The target was an EthD domain-containing protein.

Target sequence: MIKFAYMINRIDGISYDEFVDYHRQRHAPLFTSIPEARQYVRKYAVSHPVPAPGYPVPAFDGMTEIWFDSWEDINNFFSSANYKELVQPDERTFVDHDSVAVMVTEEKVIIS

Starting antibody Fv, with each chain numbered sequentially: VH: EVQLVESGGGLVQPGGSLRLSCAASGFTSDTNAMHWVRQAPGKGLEWVGLILSYIDLIIYDPKFQDRATISADNSKNTAYLQMNSLRAEDTAVYYCARSQRNYLAYWGQGTLVTVSS VL: DIQMTQSPSSLSASVGDRVTITCRASRDINYFINWYQQKPGKAPKVLIYYANRLHEGVPSRFSGSGSGTDYTLTISSLQPEDFATYYCLQSYSSPRTFGQGTKVEIK

Here is the predicted structure of the unmutated complex.
């Protein structure tokens, strides 16, 4: 199984709680609403830093993780019409695309 | 080089109105918010609100929302703060500030508004 | 609204002293705090953003720390040009709110 990990920062001007609320309550439902999400996405999670005394200040405002069966499915999902027309424009309203970081990984579960 | 210049301050009677302007230069994008911050004489800083034209977002401190209007004219690179029903406690220096990465990176010199009879 | 309680409200210190200014938020602000310096008759300028990141051109004697509700600005060796009032600002929630300020006077 292949995992797409997307580390994000919010656009300028929105407060952090507005960013978290939009990500969880508006963007994530939109993401899951398109047919291609049911077709290709096996798991979808959004994560936001919590206070962690003694750990470094977080480098990002949030993280999105998306699991797929294959590299081909990643390509088919992100090139799909509904992703490009509905989901991607919505990302631009709250995500700073100049500071994103992406990893595509093969995940091996060691403890479950 | 980013520069911000406020104007439109002056003396006004209680109950009056003013429109403050913030002319911006030296930037290449409207994806950064413009904030209004005020400071009464001898007092601390108070956030009034912001405009982010990129997504048509305007946010006010609720204390000002019923009598303040923030707007922008992007063709002039200018943000505005309209204040109505002015009171003596609205006497302050009014700053505009442009944020970057969600901190107030650039500030104007401020314009003084004096509300007195 | 998130209240930012800044302490002390004023202090006097000598050149070379270590100065510590604190802000306490009325709730967790998850590192979304900035620090500003304002000299008399001047606009504020940013020192620190996102709790501990030094703005470009700011001397390394300035640092920020903290987490949750408690944050600190430290000046490791006070200089004559550091005579100013210091403010924290939270950007976790709207409205953004400043602390009431800390006036630093040089003896």
């Amino acid at each position: 199984m292949i995992k797409f990990a997307y580390m994000i920062n919010r656009i300028d001007g929105i407060s952090y709680d507005e960013f978290v609320d939009y990500h969880r309550q508006r963007h994530a439902p939109l993401f899951t609403s398109i047919p291609e999400a049911r077709q290709y996405v096996r798991k979808y999670a959004v994560s936001h830093p919590v206070p962690a005394p003694g750990y470094p200040v977080p480098a990002f405002d949030g993280m999105t993780e998306i699991w797929f069966d294959s590299w081909e499915d990643i390509n088919n999902f992100f090139s799909s019409a509904n992703y490009k027309e509905l989901v991607q424009p919505d990302e631009r309203t709250f995500v700073d695309h100049d500071s994103v970081a992406v990893m595509v990984t093969e995940e091996k579960v060691i403890i479950s | 080089e980013v520069q911000l210049v406020e104007s439109g301050g002056g003396l006004v009677q209680p109950g009056g109105s003013l429109r403050l302007s913030c002319a911006a230069s030296g930037f290449t994008s409207d994806t950064n918010a413009m904030h209004w911050v005020r400071q009464a004489p001898g007092k601390g800083l108070e956030w009034v609100g912001l405009i982010l034209s990129y997504i048509d977002l305007i946010i006010y401190d609720p204390k000002f929302q019923d009598r303040a209007t923030i707007s922008a004219d992007n063709s002039k690179n200018t943000a505005y703060l309209q204040m109505n029903s002015l009171r003596a406690e609205d006497t302050a220096v009014y700053y505009c500030a442009r944020s970057q990465r969600n901190y107030l990176a650039y500030w104007g010199q401020g314009t003084l508004v004096t509300v007195s009879s | 609204d998130i209240q930012m309680t800044q302490s002390p409200s004023s202090l006097s210190a000598s050149v070379g002293d270590r100065v510590t200014i604190t802000c306490r938020a009325s709730r967790d602000i998850n590192y979304f705090i900035n620090w500003y310096q304002q000299k008399p008759g001047k606009a504020p300028k940013v020192l620190i953003y996102y709790a501990n990141r030094l703005h470009e051109g700011v001397p390394s004697r300035f640092s920020g720390s903290g987490s949750g509700t408690d944050y600190t600005l430290t000046i490791s060796s006070l200089q004559p040009e550091d005579f100013a009032t210091y403010y924290c600002l939270q950007s976790y929630s709207s409205p953004r709110t400043f602390g009431q300020g800390t006036k630093v006077e040089i003896k």

All structures and binding outcomes described here were predicted from modeled complexes, not measured.

## Step 1: Heavy position 33

With heavy Ala33→Ser, the binder was predicted to grip the target far worse than the starting design did. Ala33, in CDR-H1, had hydrogen-bonded to target Asp12 through its backbone. Serine could in principle make the same bond, but the variant could not be placed reliably on the target. The added hydroxyl may have crowded this site or disturbed the loop. The starting design remained the current lead.

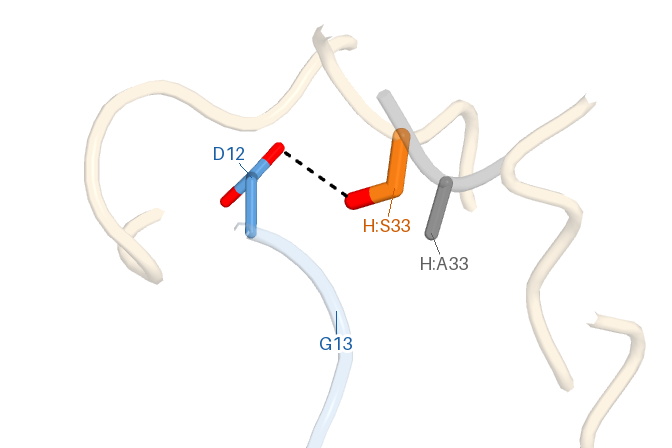
Heavy Ala33→Ser is shown beside target Asp12 and Gly13, with the old side chain gray, the new one orange and target residues blue. Only one of the repeated predictions is pictured each time, with dashes for its possible hydrogen bonds; the text counts only contacts that most of the models share.

## Step 2: Light position 91

The predicted outcome of light Ser91→Tyr for engagement of the target was a large loss. Ser91, in CDR-L3, had formed a backbone-to-backbone hydrogen bond with target Tyr16, and no dependable binding geometry emerged for the variant. Such a bond requires the two main chains to approach closely, which probably left little room for an aromatic ring. Serine was retained.

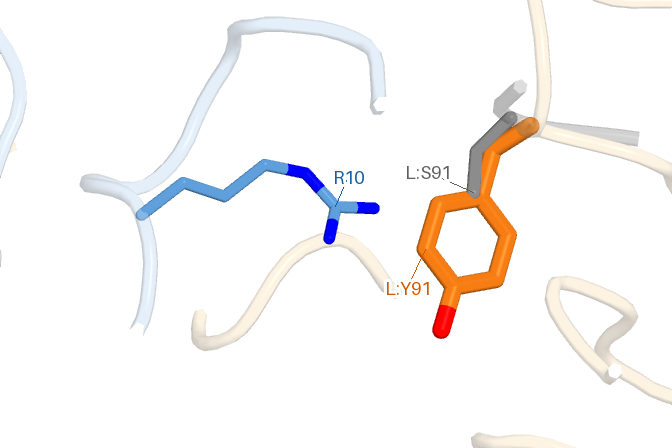
Light Ser91→Tyr is shown with target Arg10.

## Step 3: Heavy position 101 and light position 94

Heavy Arg101→Lys and light Ser94→Asn were examined together, and the prediction was enhanced binding. At heavy 101, in CDR-H3, both arginine and lysine only grazed target Asp12. At light 94, in CDR-L3, asparagine preserved the hydrogen bond that serine had made to target Glu18. Both replacements kept the local chemistry, one a positive charge and the other a hydrogen-bond donor. The contacts did not explain the gain, and neither replacement could be credited alone. Both entered the current lead.

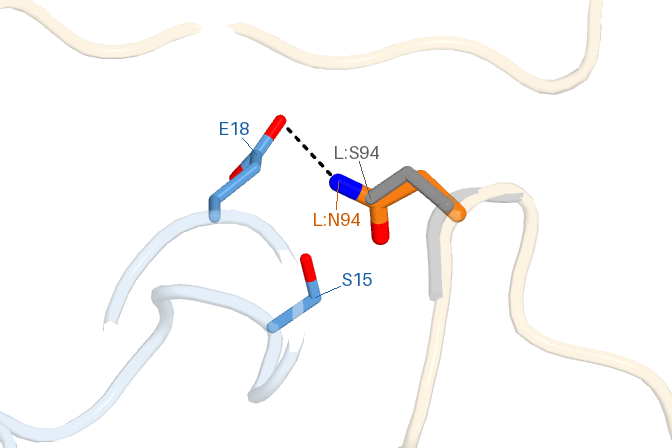
Light Ser94→Asn is shown with target Ser15 and Glu18.

## Step 4: Heavy position 102

With heavy Asn102→Trp, the binder was expected to bind the target far less avidly. Asn102, in CDR-H3, had lain against target Arg10 and Asp12, hydrogen-bonded to the backbone of target Ile11 and Gly13, and engaged Asp12 through its own backbone. The tryptophan variant had no well-defined pose. A compact amide can both donate and accept hydrogen bonds along an exposed loop, an arrangement that a bulky indole was unlikely to reproduce. Asparagine stayed.

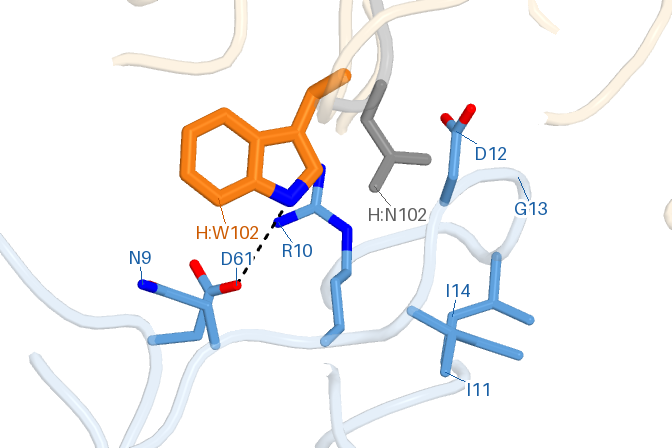
Heavy Asn102→Trp is shown against the target stretch from Asn9 to Ile14, along with target Asp61.

## Step 5: Light position 94

Predicted affinity for the light Asn94→Phe variant fell sharply. Asn94 had hydrogen-bonded to target Glu18, as serine had before it, whereas the variant's position on the target was uncertain. Phenylalanine has no side-chain donor to offer a carboxylate, and its larger, nonpolar ring plausibly suited this acidic spot poorly. The replacement was discarded.

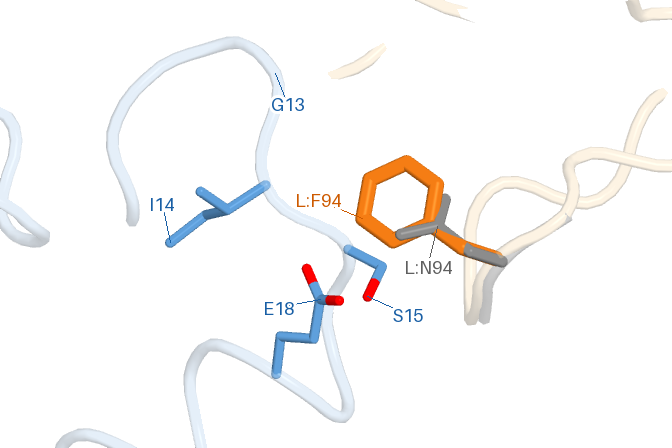
Light Asn94→Phe, laid onto the earlier design's pose, is shown with target Gly13, Ile14, Ser15 and Glu18.

## Step 6: Heavy position 99

With heavy Ser99→Ala, the modeled hold on the target loosened greatly. Ser99, in CDR-H3, had supplied a hydrogen bond to target Asp12, and without it no trustworthy complex was obtained. Alanine differs only in lacking the hydroxyl, so crowding was an unlikely cause. More probably, the enclosed Asp12 carboxylate needed that partner to offset its loss of water. The current lead kept Ser99.

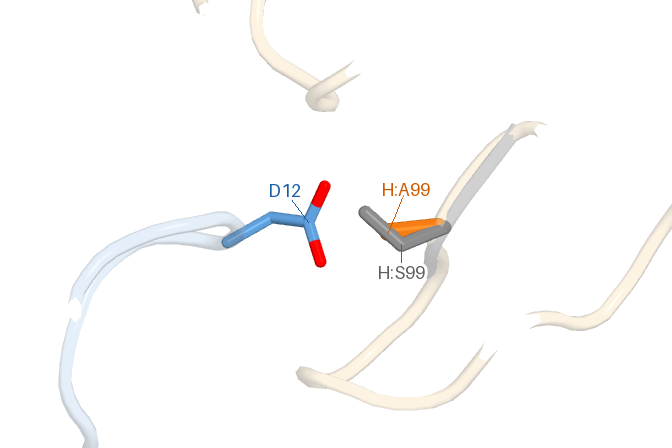
Heavy Ser99→Ala, laid onto the earlier design's pose, is shown with target Asp12.

## Step 7: Light position 91

With light Ser91→Arg, the binder was predicted to grip the target much more weakly. In the model of the current lead, Ser91 only brushed target Arg10, Ser15 and Tyr16, yet the arginine variant found no convincing placement. Arginine would have brought a positive charge near target Arg10, but tyrosine had also fared badly here, making limited space the simpler common explanation. Serine again stayed.

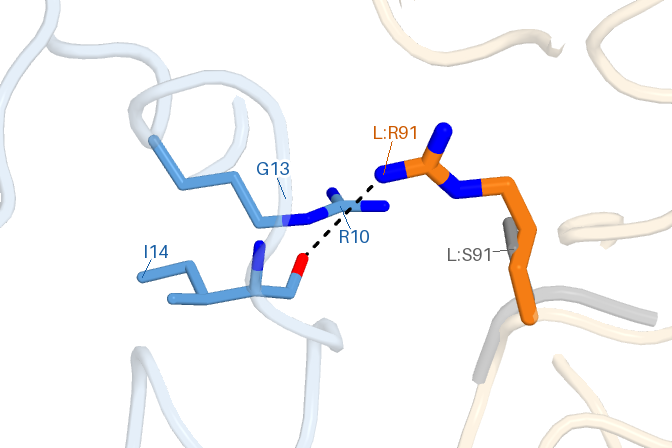
Light Ser91→Arg is shown with target Arg10, Gly13 and Ile14.

## Step 8: Heavy position 55

For engagement of the target, heavy Ile55→Gln was computed to be a loss. Ile55, in CDR-H2, had rested against target Ile11 and Thr93. Glutamine kept the Ile11 contact and hydrogen-bonded to the backbone of target Arg92, but gave up Thr93. Meanwhile, heavy Tyr54 lost its own bond to the Arg92 backbone, and heavy Leu50 gained contact with target Gly13. The new hydrogen bond thus seemed only to substitute for an old one, at the cost of nonpolar packing. Isoleucine was kept.

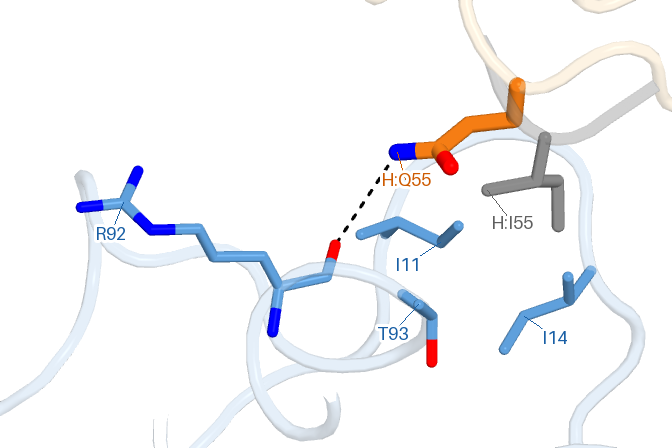
Heavy Ile55→Gln is shown with target Ile11, Ile14, Arg92 and Thr93.

## Step 9: Light position 30

Light Asn30→Ile was examined next, and the prediction was stronger binding. Asn30, in CDR-L1, had hydrogen-bonded to the backbone of target Pro49 and touched Pro51. Isoleucine surrendered the bond and packed against target Val50 and Pro51, while neighboring light Tyr31 also gained contact with Pro51. This proline- and valine-rich loop offers largely nonpolar surface, and covering it with a branched hydrocarbon apparently outweighed the lost bond. Ile30 joined the current lead.

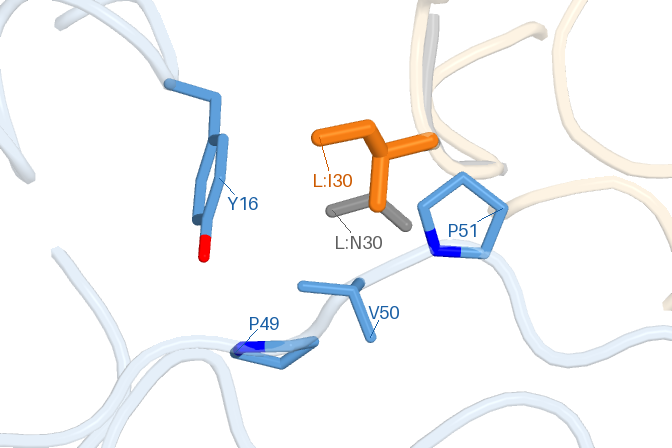
Light Asn30→Ile is shown with target Tyr16, Pro49, Val50 and Pro51.

## Step 10: Heavy position 32 and light position 92

With heavy Asn32→Tyr and light Tyr92→Arg, the binder was expected to bind much less avidly. Heavy Asn32, in CDR-H1, had hydrogen-bonded to and packed against target Asp12, which tyrosine scarcely reached. In CDR-L3, Arg92 preserved the backbone bonds and packing with target Tyr16 and Asp17, and added a salt bridge to Asp17. Light Ile30 gained contact with target Tyr16, while light Tyr31 lost target Pro51.

Weakened recognition of Asp12 was a plausible cause, although the two replacements were not separated. The salt bridge did not rescue the pair, and neither was adopted.

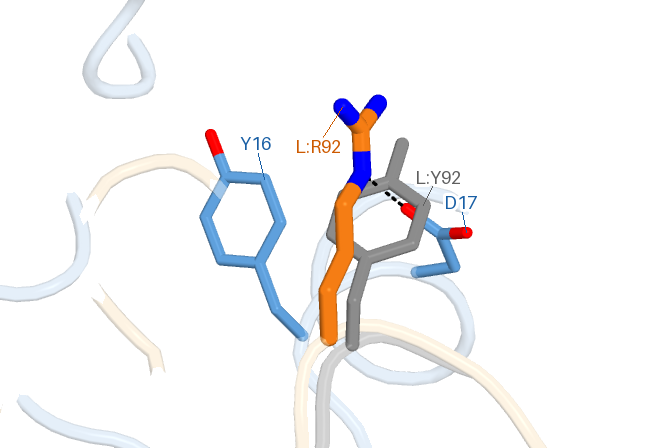
Light Tyr92→Arg is shown with target Tyr16 and Asp17.

## Step 11: Light position 93

Predicted affinity for the light Ser93→Phe variant dropped steeply. Ser93, in CDR-L3, had hydrogen-bonded to target Asp17, and modeling gave no reliable arrangement for the variant. Phenylalanine removed a donor and added bulk beside the closely paired backbones, either of which could have been costly. The current lead was unchanged.

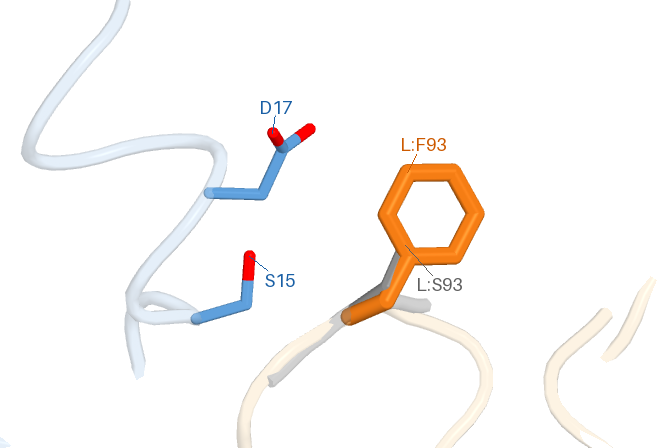
Light Ser93→Phe is shown with target Ser15 and Asp17.

## Step 12: Light position 32

With light Phe32→Tyr, the predicted hold on the target was essentially unchanged. Phe32, in CDR-L1, had packed against target Arg10 and Tyr16. Tyrosine kept these contacts and reached target Asp61, adding packing and a hydrogen bond, while light Ile30 gained contact with target Tyr16. However, light Tyr31, Tyr92 and Arg96 lost their packing on target Pro51, Asp17 and Ser15, respectively. The gains and losses appeared to cancel, and the replacement was not carried forward.

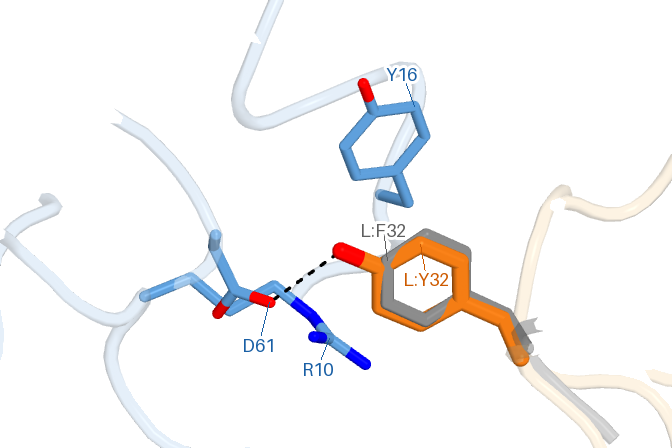
Light Phe32→Tyr is shown with target Arg10, Tyr16 and Asp61.

## Step 13: Light position 96

With light Arg96→Thr, the binder gripped the target worse in the prediction. Arg96, in CDR-L3, had hydrogen-bonded to the backbone of target Gly13 and lain against Ser15. Threonine made no persistent contact with the target. Although it can also donate a hydrogen bond, it was probably too short to span the gap. Arginine was retained.

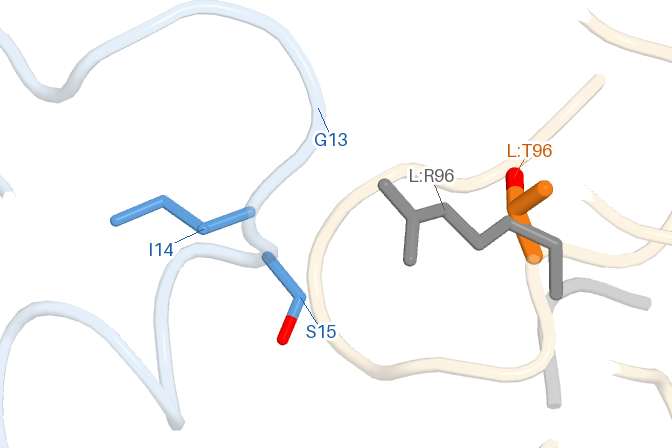
Light Arg96→Thr is shown with target Gly13, Ile14 and Ser15.

## Step 14: Heavy position 102 and light position 31

The computed outcome of heavy Asn102→Ser with light Tyr31→Arg was a large loss of engagement. Asn102 had bound along the target loop from Arg10 to Gly13. Tyr31, in CDR-L1, had packed against target Pro51, Val57 and Pro58 and hydrogen-bonded to the backbone of Ala52. The double variant could not be positioned with confidence. Serine may have been too short to replace the amide's bonds, and arginine may have covered the nonpolar patch poorly, but their effects could not be distinguished. Both were dropped.

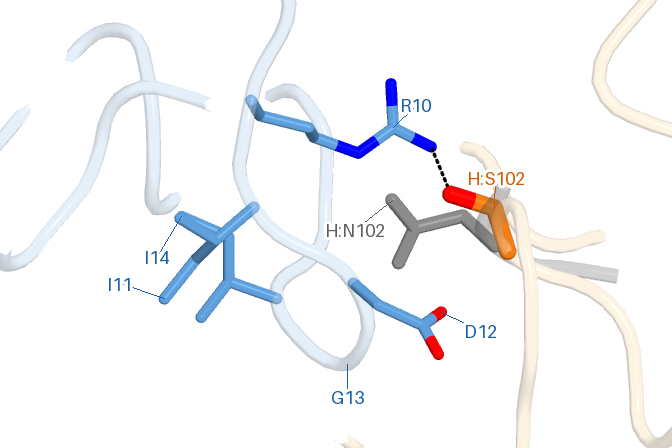
Heavy Asn102→Ser is shown with the target stretch from Arg10 to Ile14.

## Step 15: Light positions 28 and 93

Light Asp28→Val and light Ser93→Gln were tested together, and the prediction was greatly reduced binding. Val28, in CDR-L1, touched target Pro51 as aspartate had, and Gln93 maintained the hydrogen bond to target Asp17. The losses lay elsewhere, as light Ile30, Tyr31 and Arg96 no longer packed against target Val50, Pro51 and Ser15, respectively. A small shift of the light-chain loops might have been responsible, but the contacts explained neither the size of the loss nor which replacement caused it. Neither was kept.

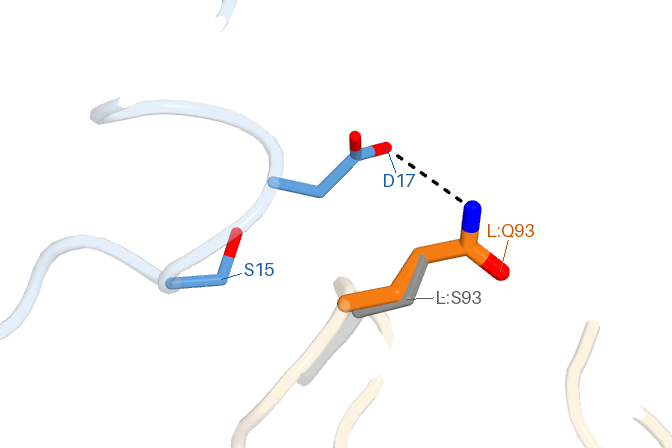
Light Ser93→Gln is shown with target Ser15 and Asp17.

## Step 16: Light positions 32 and 91

With light Phe32→Gly and light Ser91→Pro, the binder was expected to bind far less avidly. Phe32 had covered target Arg10 and Tyr16, and Ser91 had paired with the backbone of Tyr16. No credible pose was found for the variant. Glycine removed a packing side chain altogether, while proline restricts the backbone and lacks an amide hydrogen. Either could have disrupted the site around target Tyr16, and the pair was set aside.

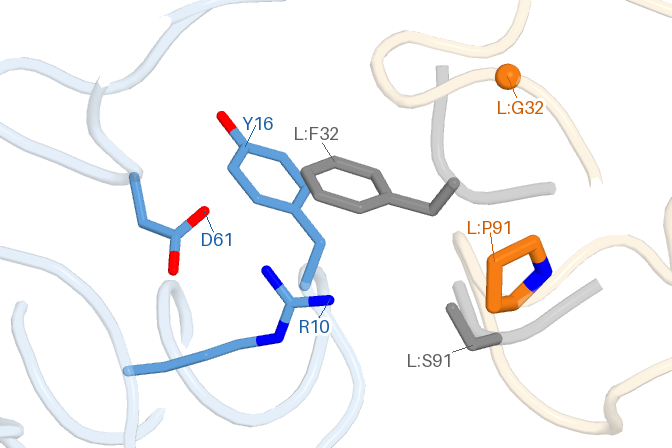
Light Phe32→Gly and Ser91→Pro are shown with target Arg10, Tyr16 and Asp61.

## Step 17: Light position 32

Predicted affinity for the light Phe32→Asn variant rose. Where phenylalanine had packed against target Arg10, asparagine hydrogen-bonded to it, while still contacting target Tyr16. Light Ile30 gained packing on target Tyr16 and light Tyr50 on target Pro58, although light Tyr31 lost target Pro51. An amide oxygen is a natural acceptor for arginine, and the smaller side chain may have let its neighbors settle closer. Since tyrosine's bond to target Asp61 had brought no net gain, a compact partner for Arg10 seemed more useful than a larger ring. Asn32 entered the current lead.

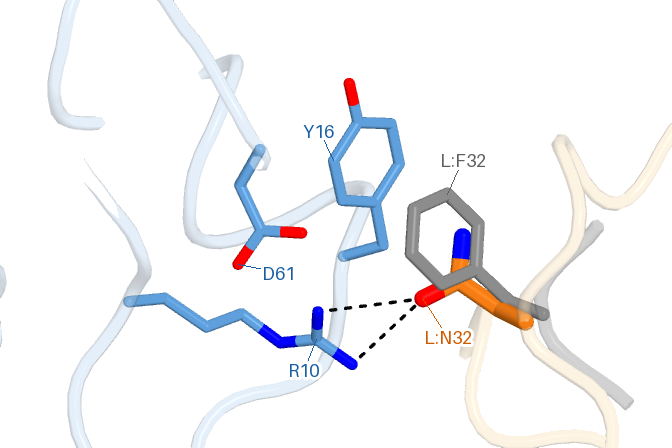
Light Phe32→Asn is shown with target Arg10, Tyr16 and Asp61.

## The resulting design

The best design carried heavy Arg101→Lys and light Asn30→Ile, Phe32→Asn and Ser94→Asn. It was predicted to bind far better than the starting design, and its interface was modeled with confidence.

Final sequence: VH: EVQLVESGGGLVQPGGSLRLSCAASGFTSDTNAMHWVRQAPGKGLEWVGLILSYIDLIIYDPKFQDRATISADNSKNTAYLQMNSLRAEDTAVYYCARSQKNYLAYWGQGTLVTVSS VL: DIQMTQSPSSLSASVGDRVTITCRASRDIIYNINWYQQKPGKAPKVLIYYANRLHEGVPSRFSGSGSGTDYTLTISSLQPEDFATYYCLQSYSNPRTFGQGTKVEIK

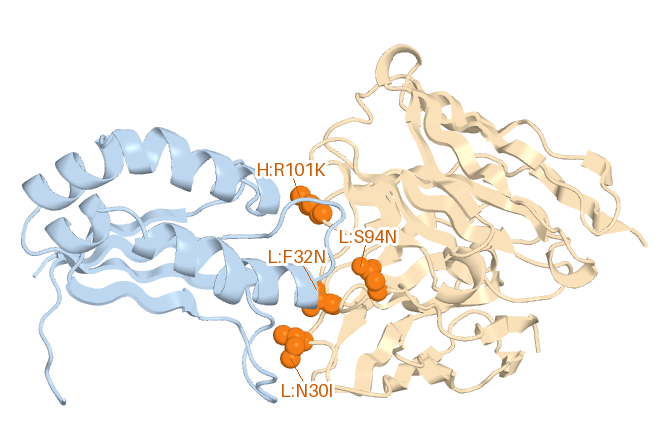
The whole final complex is shown with the target pale blue, the binder pale orange and the side chains that differ from the start as orange spheres.

## What the predictions favored

Around target Asp12, the predictions favored compact hydrogen-bonding partners: heavy Asn32, Ser99 and Asn102, together with the backbones of heavy Ala33 and Gln100. Along the adjoining target stretch from Gly13 to Glu18, they favored a small residue at light 91, backbone pairing through light 91 and 92, small polar side chains at light 93 and 94, and the reach of light Arg96. Target Arg10 was best served by an amide at light 32.

Nonpolar side chains were favored on the flanks. Light Ile30 covered target Pro49 to Pro51, light Tyr31 and Tyr50 lay over target Val57 and Pro58, and heavy Ile55 met target Ile11 and Thr93.

The changes to avoid were added bulk at heavy 33, heavy 102 or light 91, removal of the donors facing target Asp12, Asp17 and Glu18, and shortening of light 96. A new hydrogen bond or salt bridge did not by itself signal better predicted binding, since its value appeared to depend on what was given up around it.